The target is a DUF3307 domain-containing protein from Actinomadura atramentaria.

Target sequence: MTTATTHPVTYAVTLVTALVAHHVADHWIQTGTQAERKQDPGLAGTWAAARHVLTYTATLSAILALVAWRTGITYDPRRAALAALITAITHFIVDRGYSLKWIADHCGKGGFVRLGNRETAPAGTGAYALDQGWHLGWLLIATLILA

Starting minibinder: RRRRRRRQLSYIKQLLKKLIAASKHDPDAAPAYGLSFFFDLVAYLQDDDDDEEDMRDFIKAYASAFGLDDVVDFIDALDDDR

Predicted starting complex, target first:
């Protein structure tokens, strides 16, 4: 039978767990050096962003696996790989910084992305709001694939 | 410093191989390898002194762990090149 029935409870647990893991990975696991260097030009910035994306993906996977183990949820490994790839790519794209501003400028959010004082309240800026919205939106898509 | 980082990476690669094997053949051992792999990987990636050679070493370790020998050979060719 190719008609898979996604149980709403399984999806809800998956999504909520992924949202928790996102905040742990982005705000607690990411180092200050990773955060500072990931927007640097060239290969150094690329590798810094990649290191963060790798730790983010590892954290997401570990937390989802723990919850799945405790609750009896099982995931298809191919769907898990695709979901992980999607979150990694979309996270990498905007964490480089310039791409978020480019996207915002082309979606009528150019003014919004520049709001706020990053030096005194980095989590209170328009850029932070758009960045988090992007990551959570793609995480919704990834969890729809995973579950 | 470089030798320490390579030894660290070699150990992480070994853990990944053991985790993959345990997932297929010894599921009771898999959580222990998974936990060790996660913490050691995160610790490696959080090192502030990370550079381009560390990046190349990491890519080779992952490619080797998944049997992607063409990727390992490509990176090795870059190391020999000026």
């Amino acid at each position: 039978m190719t008609t898979a029935t996604t149980h709403p409870v399984t999806y809800a647990v998956t999504l909520v767990t992924a949202l928790v893991a996102h905040h742990v990975a982005d705000h607690w696991i990411q180092t200050g050096t990773q955060a500072e260097r990931k927007q640097d030009p060239g290969l150094a910035g690329t590798w810094a962003a990649a290191r963060h994306v790798l730790t983010y993906t590892a954290t997401l996977s570990a937390i989802l696996a723990l919850v799945a183990w405790r609750t009896g949820i099982t995931y298809d490994p191919r769907r898990a790989a695709l979901a992980a790839l999607i979150t990694a790519i979309t996270h990498f794209i905007v964490d480089r910084g310039y791409s978020l501003k480019w996207i915002a400028d082309h979606c009528g959010k150019g003014g919004f992305v520049r709001l706020g004082n990053r030096e005194t309240a980095p989590a209170g800026t328009g850029a932070y709001a758009l960045d988090q919205g992007w990551h959570l939106g793609w995480l919704l898509i990834a969890t729809l694939i995973l579950a | 410093r470089r030798r320490r980082r390579r030894r660290q990476l070699s150990y992480i690669k070994q853990l990944l191989k053991k985790l993959i094997a345990a997932s297929k053949h010894d599921p009771d051992a898999a959580p222990a390898y998974g936990l060790s792999f996660f913490f050691d990987l995160v610790a490696y990636l959080q090192d502030d002194d990370d550079d381009e050679e560390d990046m190349r070493d990491f890519i080779k370790a992952y490619a080797s762990a998944f049997g992607l020998d063409d990727v390992v050979d490509f990176i090795d060719a870059l190391d020999d090149d000026r």

Every structure and binding effect described here was computed, and none was measured.

The first variant made three edits to the binder: Phe38→Gln, Glu52→Gln and Phe58→Tyr. Phe38 had rested against the target's Ala58, Thr59 and Ala62, Glu52 against its Leu43, and Phe58 against its Trp47 and Leu54. Under these edits, predicted binding was worse than for the starting design, which remained the current lead. The variant could not be placed reliably on the target. Making two nonpolar contacts more polar may have been costly, though no edit was isolated.

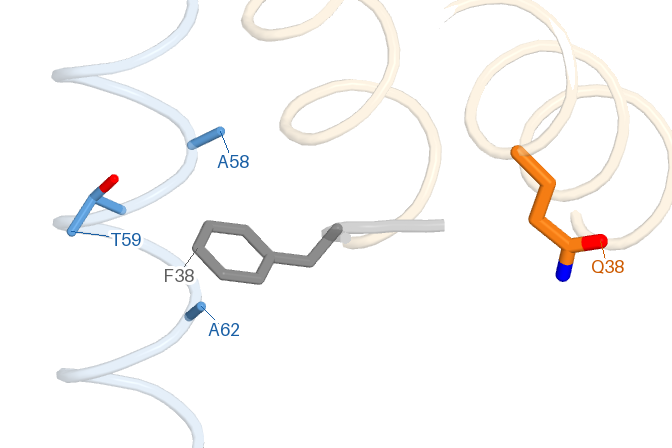
Phe38→Gln, overlaid on the earlier pose near target Ala58, Thr59 and Ala62, with the old side chain gray, the new one orange and target residues blue. These views use one predicted model apiece and draw its polar contacts as dashes; the description keeps to bonds found in a majority of the models.

Next came Leu35→Ile, Val42→Met and Gln46→Met, all in the binder's second helix. Leu35 had no lasting contact, Val42 only grazed the target's Ile29 and Thr55, and Gln46 lay against target Thr31 while hydrogen-bonding to the backbone of Ile29. Together, the edits greatly increased predicted affinity, and this variant became the current lead.

Ile35 still made no steady contact, but Met42 settled against Ile29 and Thr55, and Met46 against Ile29 and Thr31. Nearby, binder Asp48 gained contact with Thr31, a hydrogen bond to the backbone of target Thr33 and a salt bridge to target Arg51, while a few packing contacts elsewhere lapsed. Long, flexible methionines plausibly covered the surface around Ile29 better, although the credit belongs to the edits as a set.

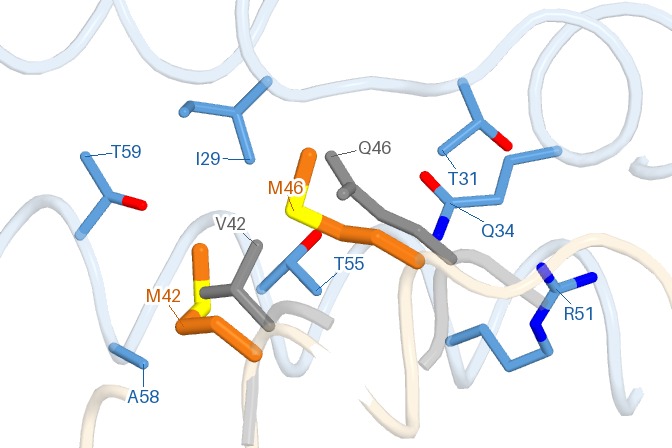
Gln46→Met and Val42→Met, with target residues including Ile29, Thr31 and Thr55.

Phe58→Trp enlarged the ring in the binder's third helix that lay against target Trp47 and Leu54. Predicted binding went down relative to the current lead. The tryptophan touched the same residues, so the contacts do not explain the loss; perhaps the larger ring fitted less comfortably.

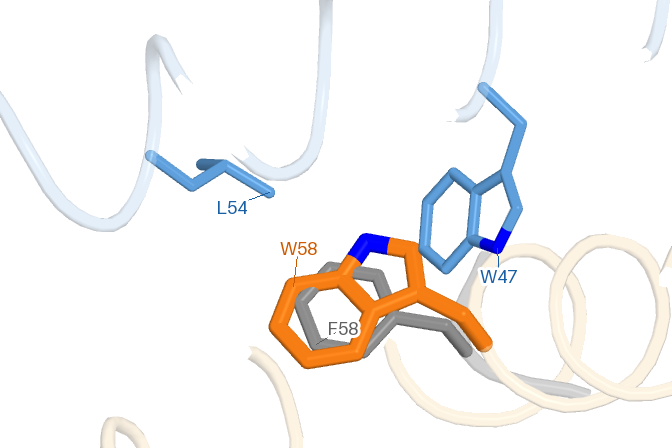
Phe58→Trp beside target Trp47 and Leu54.

Another variant combined Leu45→Tyr, Asp48→Glu and Asp51→Pro. Binder Leu45 had packed against target Leu54 and Thr55, with backbone hydrogen bonds to Gln34 and Arg51. In the following loop, Asp48 hydrogen-bonded to target Thr31 and Thr33 and paired with Arg51, while Asp51 brushed target Trp47. This variant was expected to leave the binder far less able to bind, and it was dropped. No dependable pose emerged. A bulky ring, a longer acid or a backbone-stiffening proline could each have upset this region.

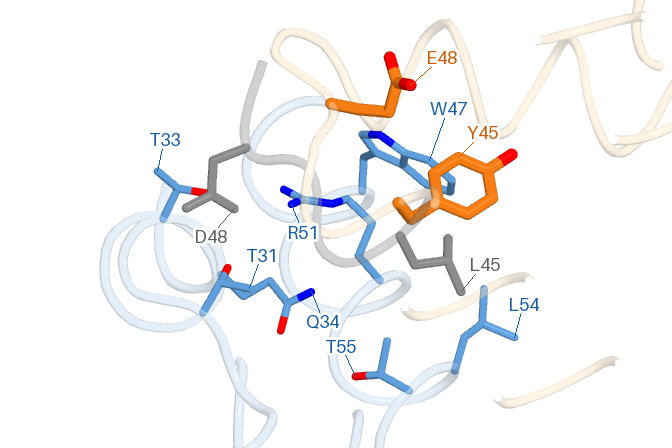
Asp48→Glu and Leu45→Tyr, overlaid on the earlier pose near target Thr31, Thr33, Arg51 and Leu54.

Phe38→Ile, Asp47→Gln and Asp48→Tyr followed. In the current lead, Phe38 touched target Ala58 and Ala62, the backbone of Asp47 hydrogen-bonded to target Arg51, and Asp48 engaged Thr31, Thr33 and Arg51. With these edits, modelled binding was much worse, and the current lead stood. The binding arrangement was too uncertain to read. Tyrosine could hardly have reproduced the short aspartate's polar contacts, but the other edits may have mattered as much.

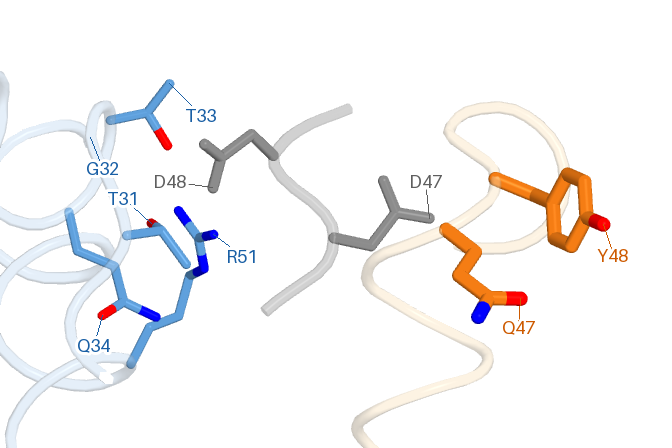
Asp48→Tyr and Asp47→Gln, overlaid on the earlier pose near target Thr31, Thr33 and Arg51.

Leu78→Ala trimmed a residue in the binder's fourth helix that had no steady contact with the target. The edit did not appreciably alter predicted affinity and was not kept. Alanine also stayed clear of the target, and as a good helix former it presumably left the fold intact.

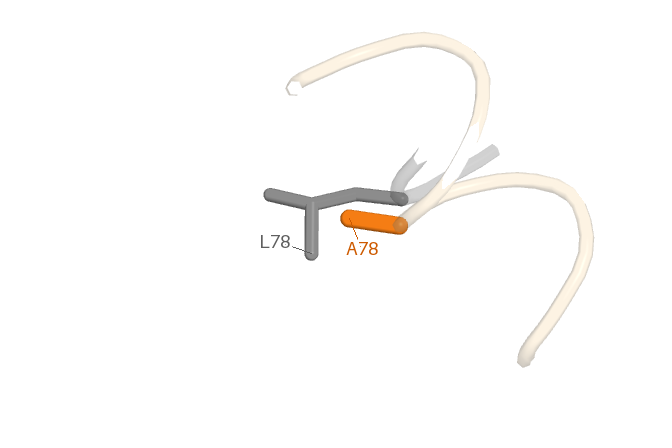
Leu78→Ala, with no target residue near enough to draw.

The next variant carried Leu45→Gln, Asp48→Glu and Asp54→Ser. Leu45 had sat against target Leu54 and Thr55, Asp48 had bonded to Thr31, Thr33 and Arg51, and Asp54, in the third helix, had lightly touched Trp47. Computed binding was far down on the current lead, which stayed in place. No convincing complex was found. Glutamine may have suited the leucine's largely nonpolar site poorly, and glutamate keeps aspartate's charge but holds it farther out. Their effects could not be separated from each other or from the serine's.

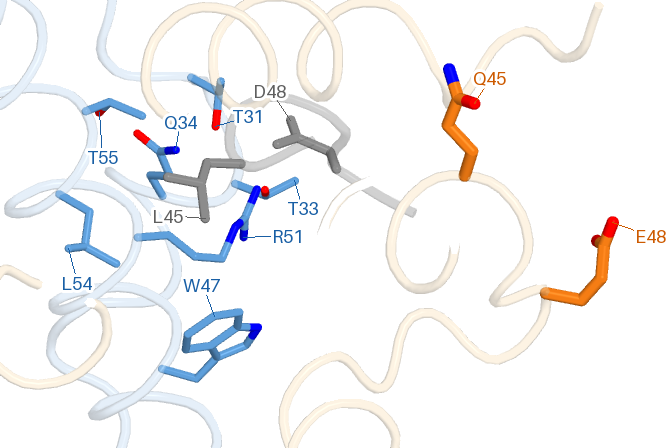
Leu45→Gln and Asp48→Glu, overlaid on the earlier pose near target Thr31, Thr33, Leu54 and Thr55.

Asp50→Ser altered a binder loop residue that hydrogen-bonded to target Trp47 and both packed against and formed a salt bridge with Arg51. The variant was predicted to leave the binder about as able to bind as before, and the current lead was retained.

Serine gave up the salt bridge but kept the hydrogen bond and the packing. Elsewhere, binder Phe38 regained target Thr59, the backbone of Asp51 bonded to Trp47, and Asp48 lost its bond to the Thr33 backbone. A small hydrogen-bonding side chain was apparently enough at position 50, even without a charge.

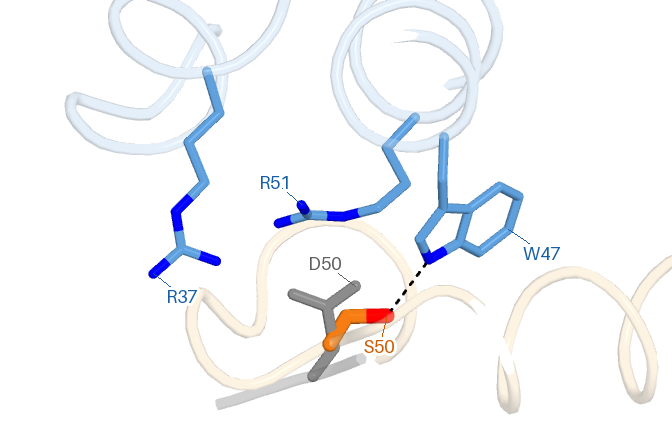
Asp50→Ser with target Arg37, Trp47 and Arg51.

Asp47→Trp replaced a binder residue whose contact with the target was a backbone hydrogen bond to Arg51. Under this edit, predicted binding was far worse, and it was discarded. The binder no longer had a well-defined position on the target. Since tryptophan has the same backbone groups, the effect may have been indirect, with the aspartate helping to shape the loop or adding negative charge near Arg51.

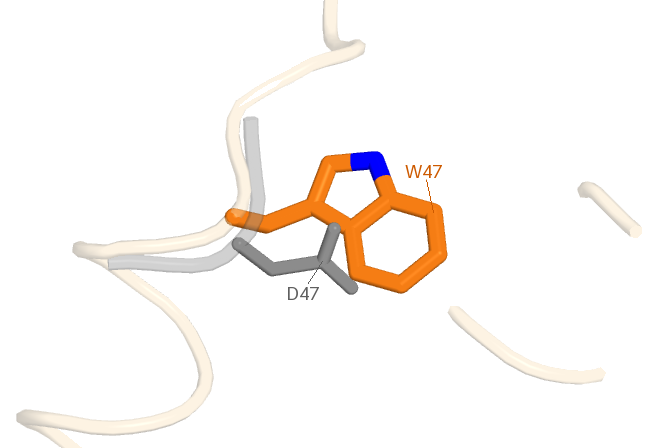
Asp47→Trp, with no target residue close enough to show.

Arg56→Phe changed a third-helix position that had made no lasting contact with the target. The edit increased the binder's predicted affinity, giving a new current lead. The ring made light contact with target Leu43. It may have extended the nonpolar surface around that leucine, though so faint a touch is only a partial explanation.

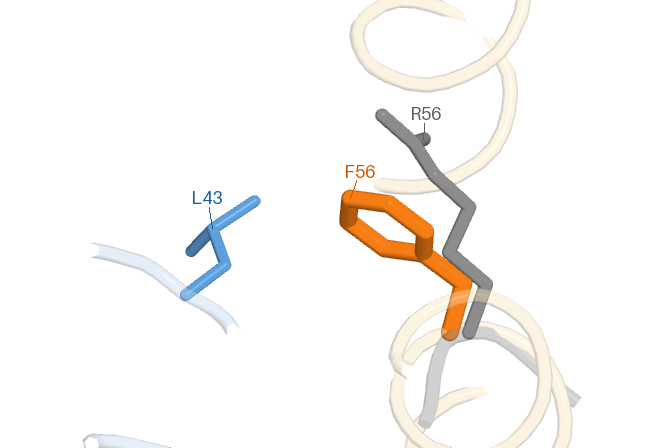
Arg56→Phe near target Leu43.

Onto this design went Arg1→Ser, Arg3→Glu and Asp50→Ser. Neither arginine, both at the binder's N-terminal end, had steadily touched the target, while Asp50 had its hydrogen bond to Trp47 and salt bridge to Arg51. Predicted binding went up, and all three edits were carried into the current lead.

Ser1 and Glu3 made no steady contacts, Ser50 again held on to Trp47 and Arg51 without the salt bridge, and binder Leu45 regained packing against Arg51. Asp50→Ser had been neutral on an earlier background, so reducing the crowded positive charge at the N-terminus may have helped, but the contacts do not settle this.

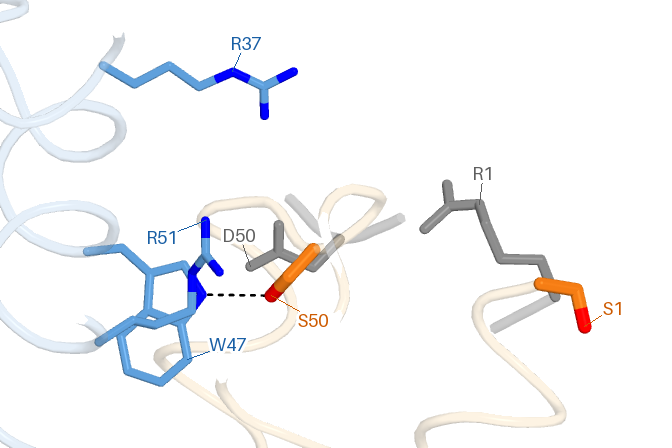
Asp50→Ser and Arg1→Ser, with target Arg37, Trp47 and Arg51.

Glu52→Asp, Met55→Ile and Phe58→Val each shortened a side chain in the binder's third helix. Glu52 had lain against target Leu43 and Ala44, Met55 against Leu43 and Trp47, and Phe58 against Trp47 and Leu54. The result was a binder expected to be less able to bind, so the edits were set aside. Asp52 and Ile55 kept their partners, but Val58 no longer reached Leu54. That gap is a plausible cause, as is adding two beta-branched residues, which tend to suit helices less well.

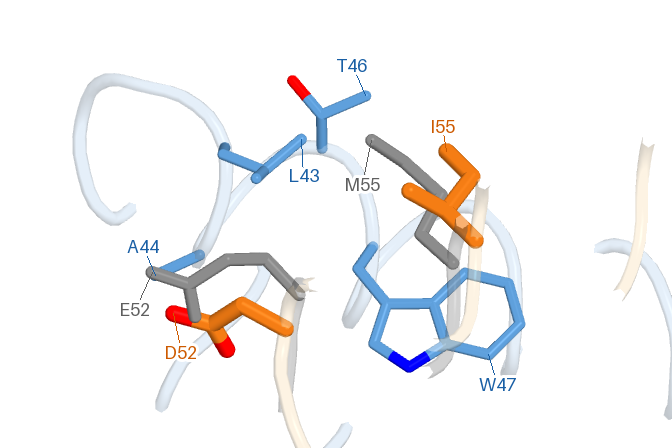
Glu52→Asp and Met55→Ile near target Leu43, Ala44 and Trp47.

Then came Phe38→Val, Met42→Thr and Asp48→Tyr. Phe38 had covered target Ala58 and Ala62, Met42 had reached Ile29 and Thr55, and Asp48 had hydrogen-bonded to Thr31 and Thr33. With this combination, computed binding was much worse than for the current lead, which was kept. No trustworthy pose was obtained. Shrinking two packing residues while enlarging the loop aspartate probably disturbed several parts of the interface at once.

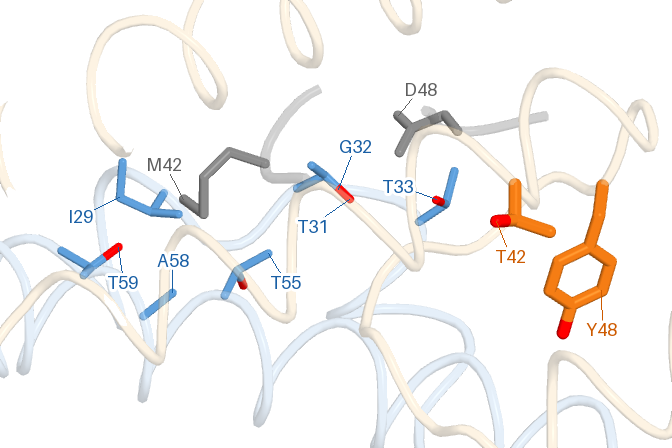
Asp48→Tyr and Met42→Thr, overlaid on the earlier pose near target Ile29, Thr31, Thr33 and Thr55.

Met42→His, Asp51→Trp and Met55→Tyr introduced three rings into the binder. Met42 had contacted target Ile29 and Thr55, the Asp51 backbone had bonded to Trp47, and Met55 had rested on Leu43 and Trp47. The edits sharply decreased predicted affinity and were not adopted. The complex could not be modelled with confidence. Rigid rings may have failed to fit where flexible methionines had, or tryptophan may have distorted the loop.

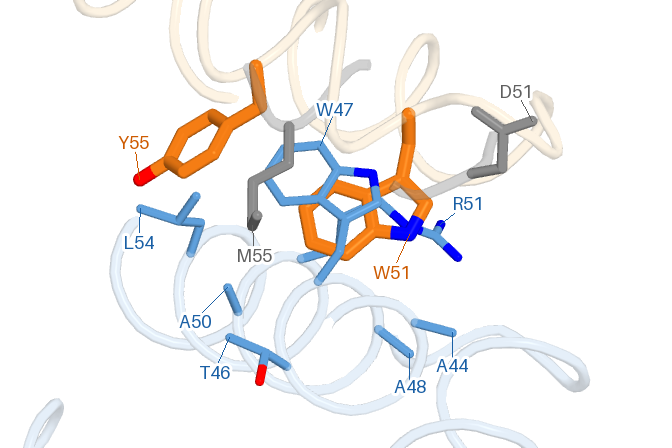
Met55→Tyr and Asp51→Trp, overlaid on the earlier pose near target residues including Trp47, Arg51 and Leu54.

Arg5→Met changed a residue in the binder's first helix with no steady target contact. Predicted binding fell far below that of the current lead, which was unchanged. The variant had no reliable placement on the target, and the contacts offer no explanation.

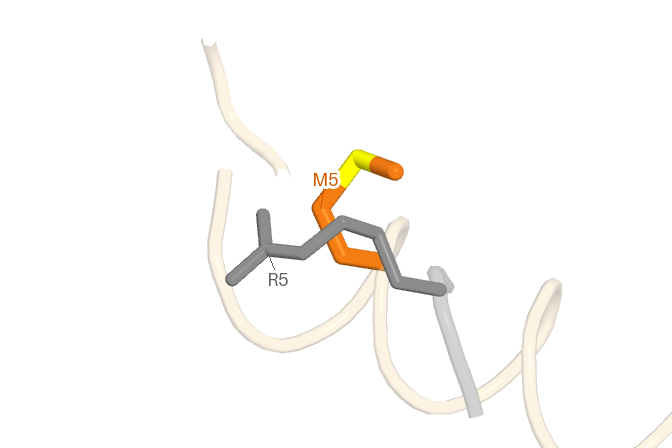
Arg5→Met, with no target residue within drawing range.

A further variant joined Phe38→Ile, Leu45→Asp and Asp48→Thr. Phe38 had touched target Ala58 and Ala62, Leu45 had nestled among Trp47, Arg51, Leu54 and Thr55, and Asp48 had bonded to Thr31 and Thr33. This variant was predicted to leave the binder far less able to bind, and the current lead held. Its pose was unresolved. Burying an acid in the leucine's place was likely unfavorable, although the accompanying edits prevent assigning blame.

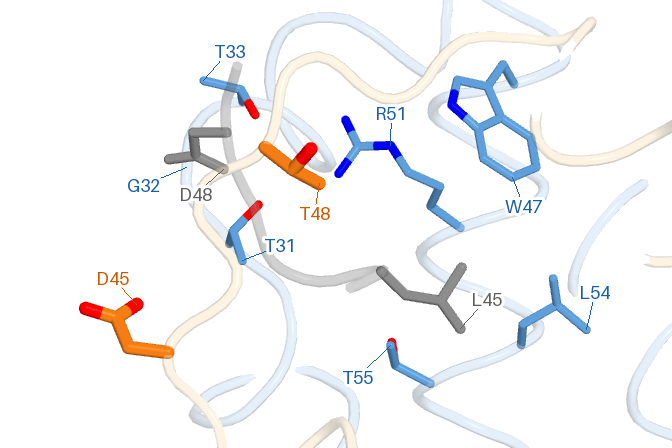
Leu45→Asp and Asp48→Thr, overlaid on the earlier pose near target Thr31, Thr33, Trp47, Arg51 and Leu54.

The best design overall carried Arg1→Ser, Arg3→Glu, Leu35→Ile, Val42→Met, Gln46→Met, Asp50→Ser and Arg56→Phe. It had a confidently modelled interface and was predicted to bind far better than the starting design.

Final minibinder: SRERRRRQLSYIKQLLKKLIAASKHDPDAAPAYGISFFFDLMAYLMDDDSDEEDMFDFIKAYASAFGLDDVVDFIDALDDDR

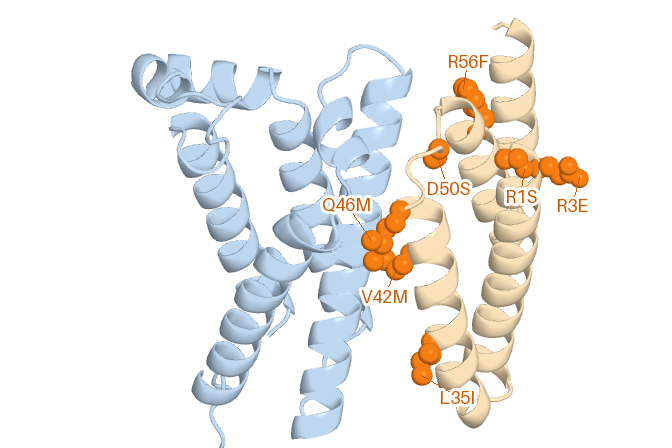
The whole final complex, with the target pale blue, the binder pale orange and side chains that differ from the start shown as orange spheres.

For this target, the predictions favor nonpolar packing from two binder helices, joined by a polar loop. On the second helix, that means Phe38 over target Ala58 and Ala62, flexible methionines at 42 and 46 around Ile29, and Leu45 among Trp47, Arg51, Leu54 and Thr55. On the third, it means Glu52, Met55 and Phe56 by target Leu43, and Phe58 across Trp47 and Leu54, where the larger tryptophan was predicted to do worse.

In the loop, the predictions favor keeping Asp47 and Asp48, the latter hydrogen-bonded to target Thr31 and Thr33, while position 50 accepts serine or aspartate beside Trp47. They argue against bulky rings in this loop and against replacing Phe38, Leu45 or Asp48, though those three were only ever changed alongside other residues. Positions away from the interface also call for care, since modelled binding tolerated Leu78→Ala but dropped steeply with Arg5→Met.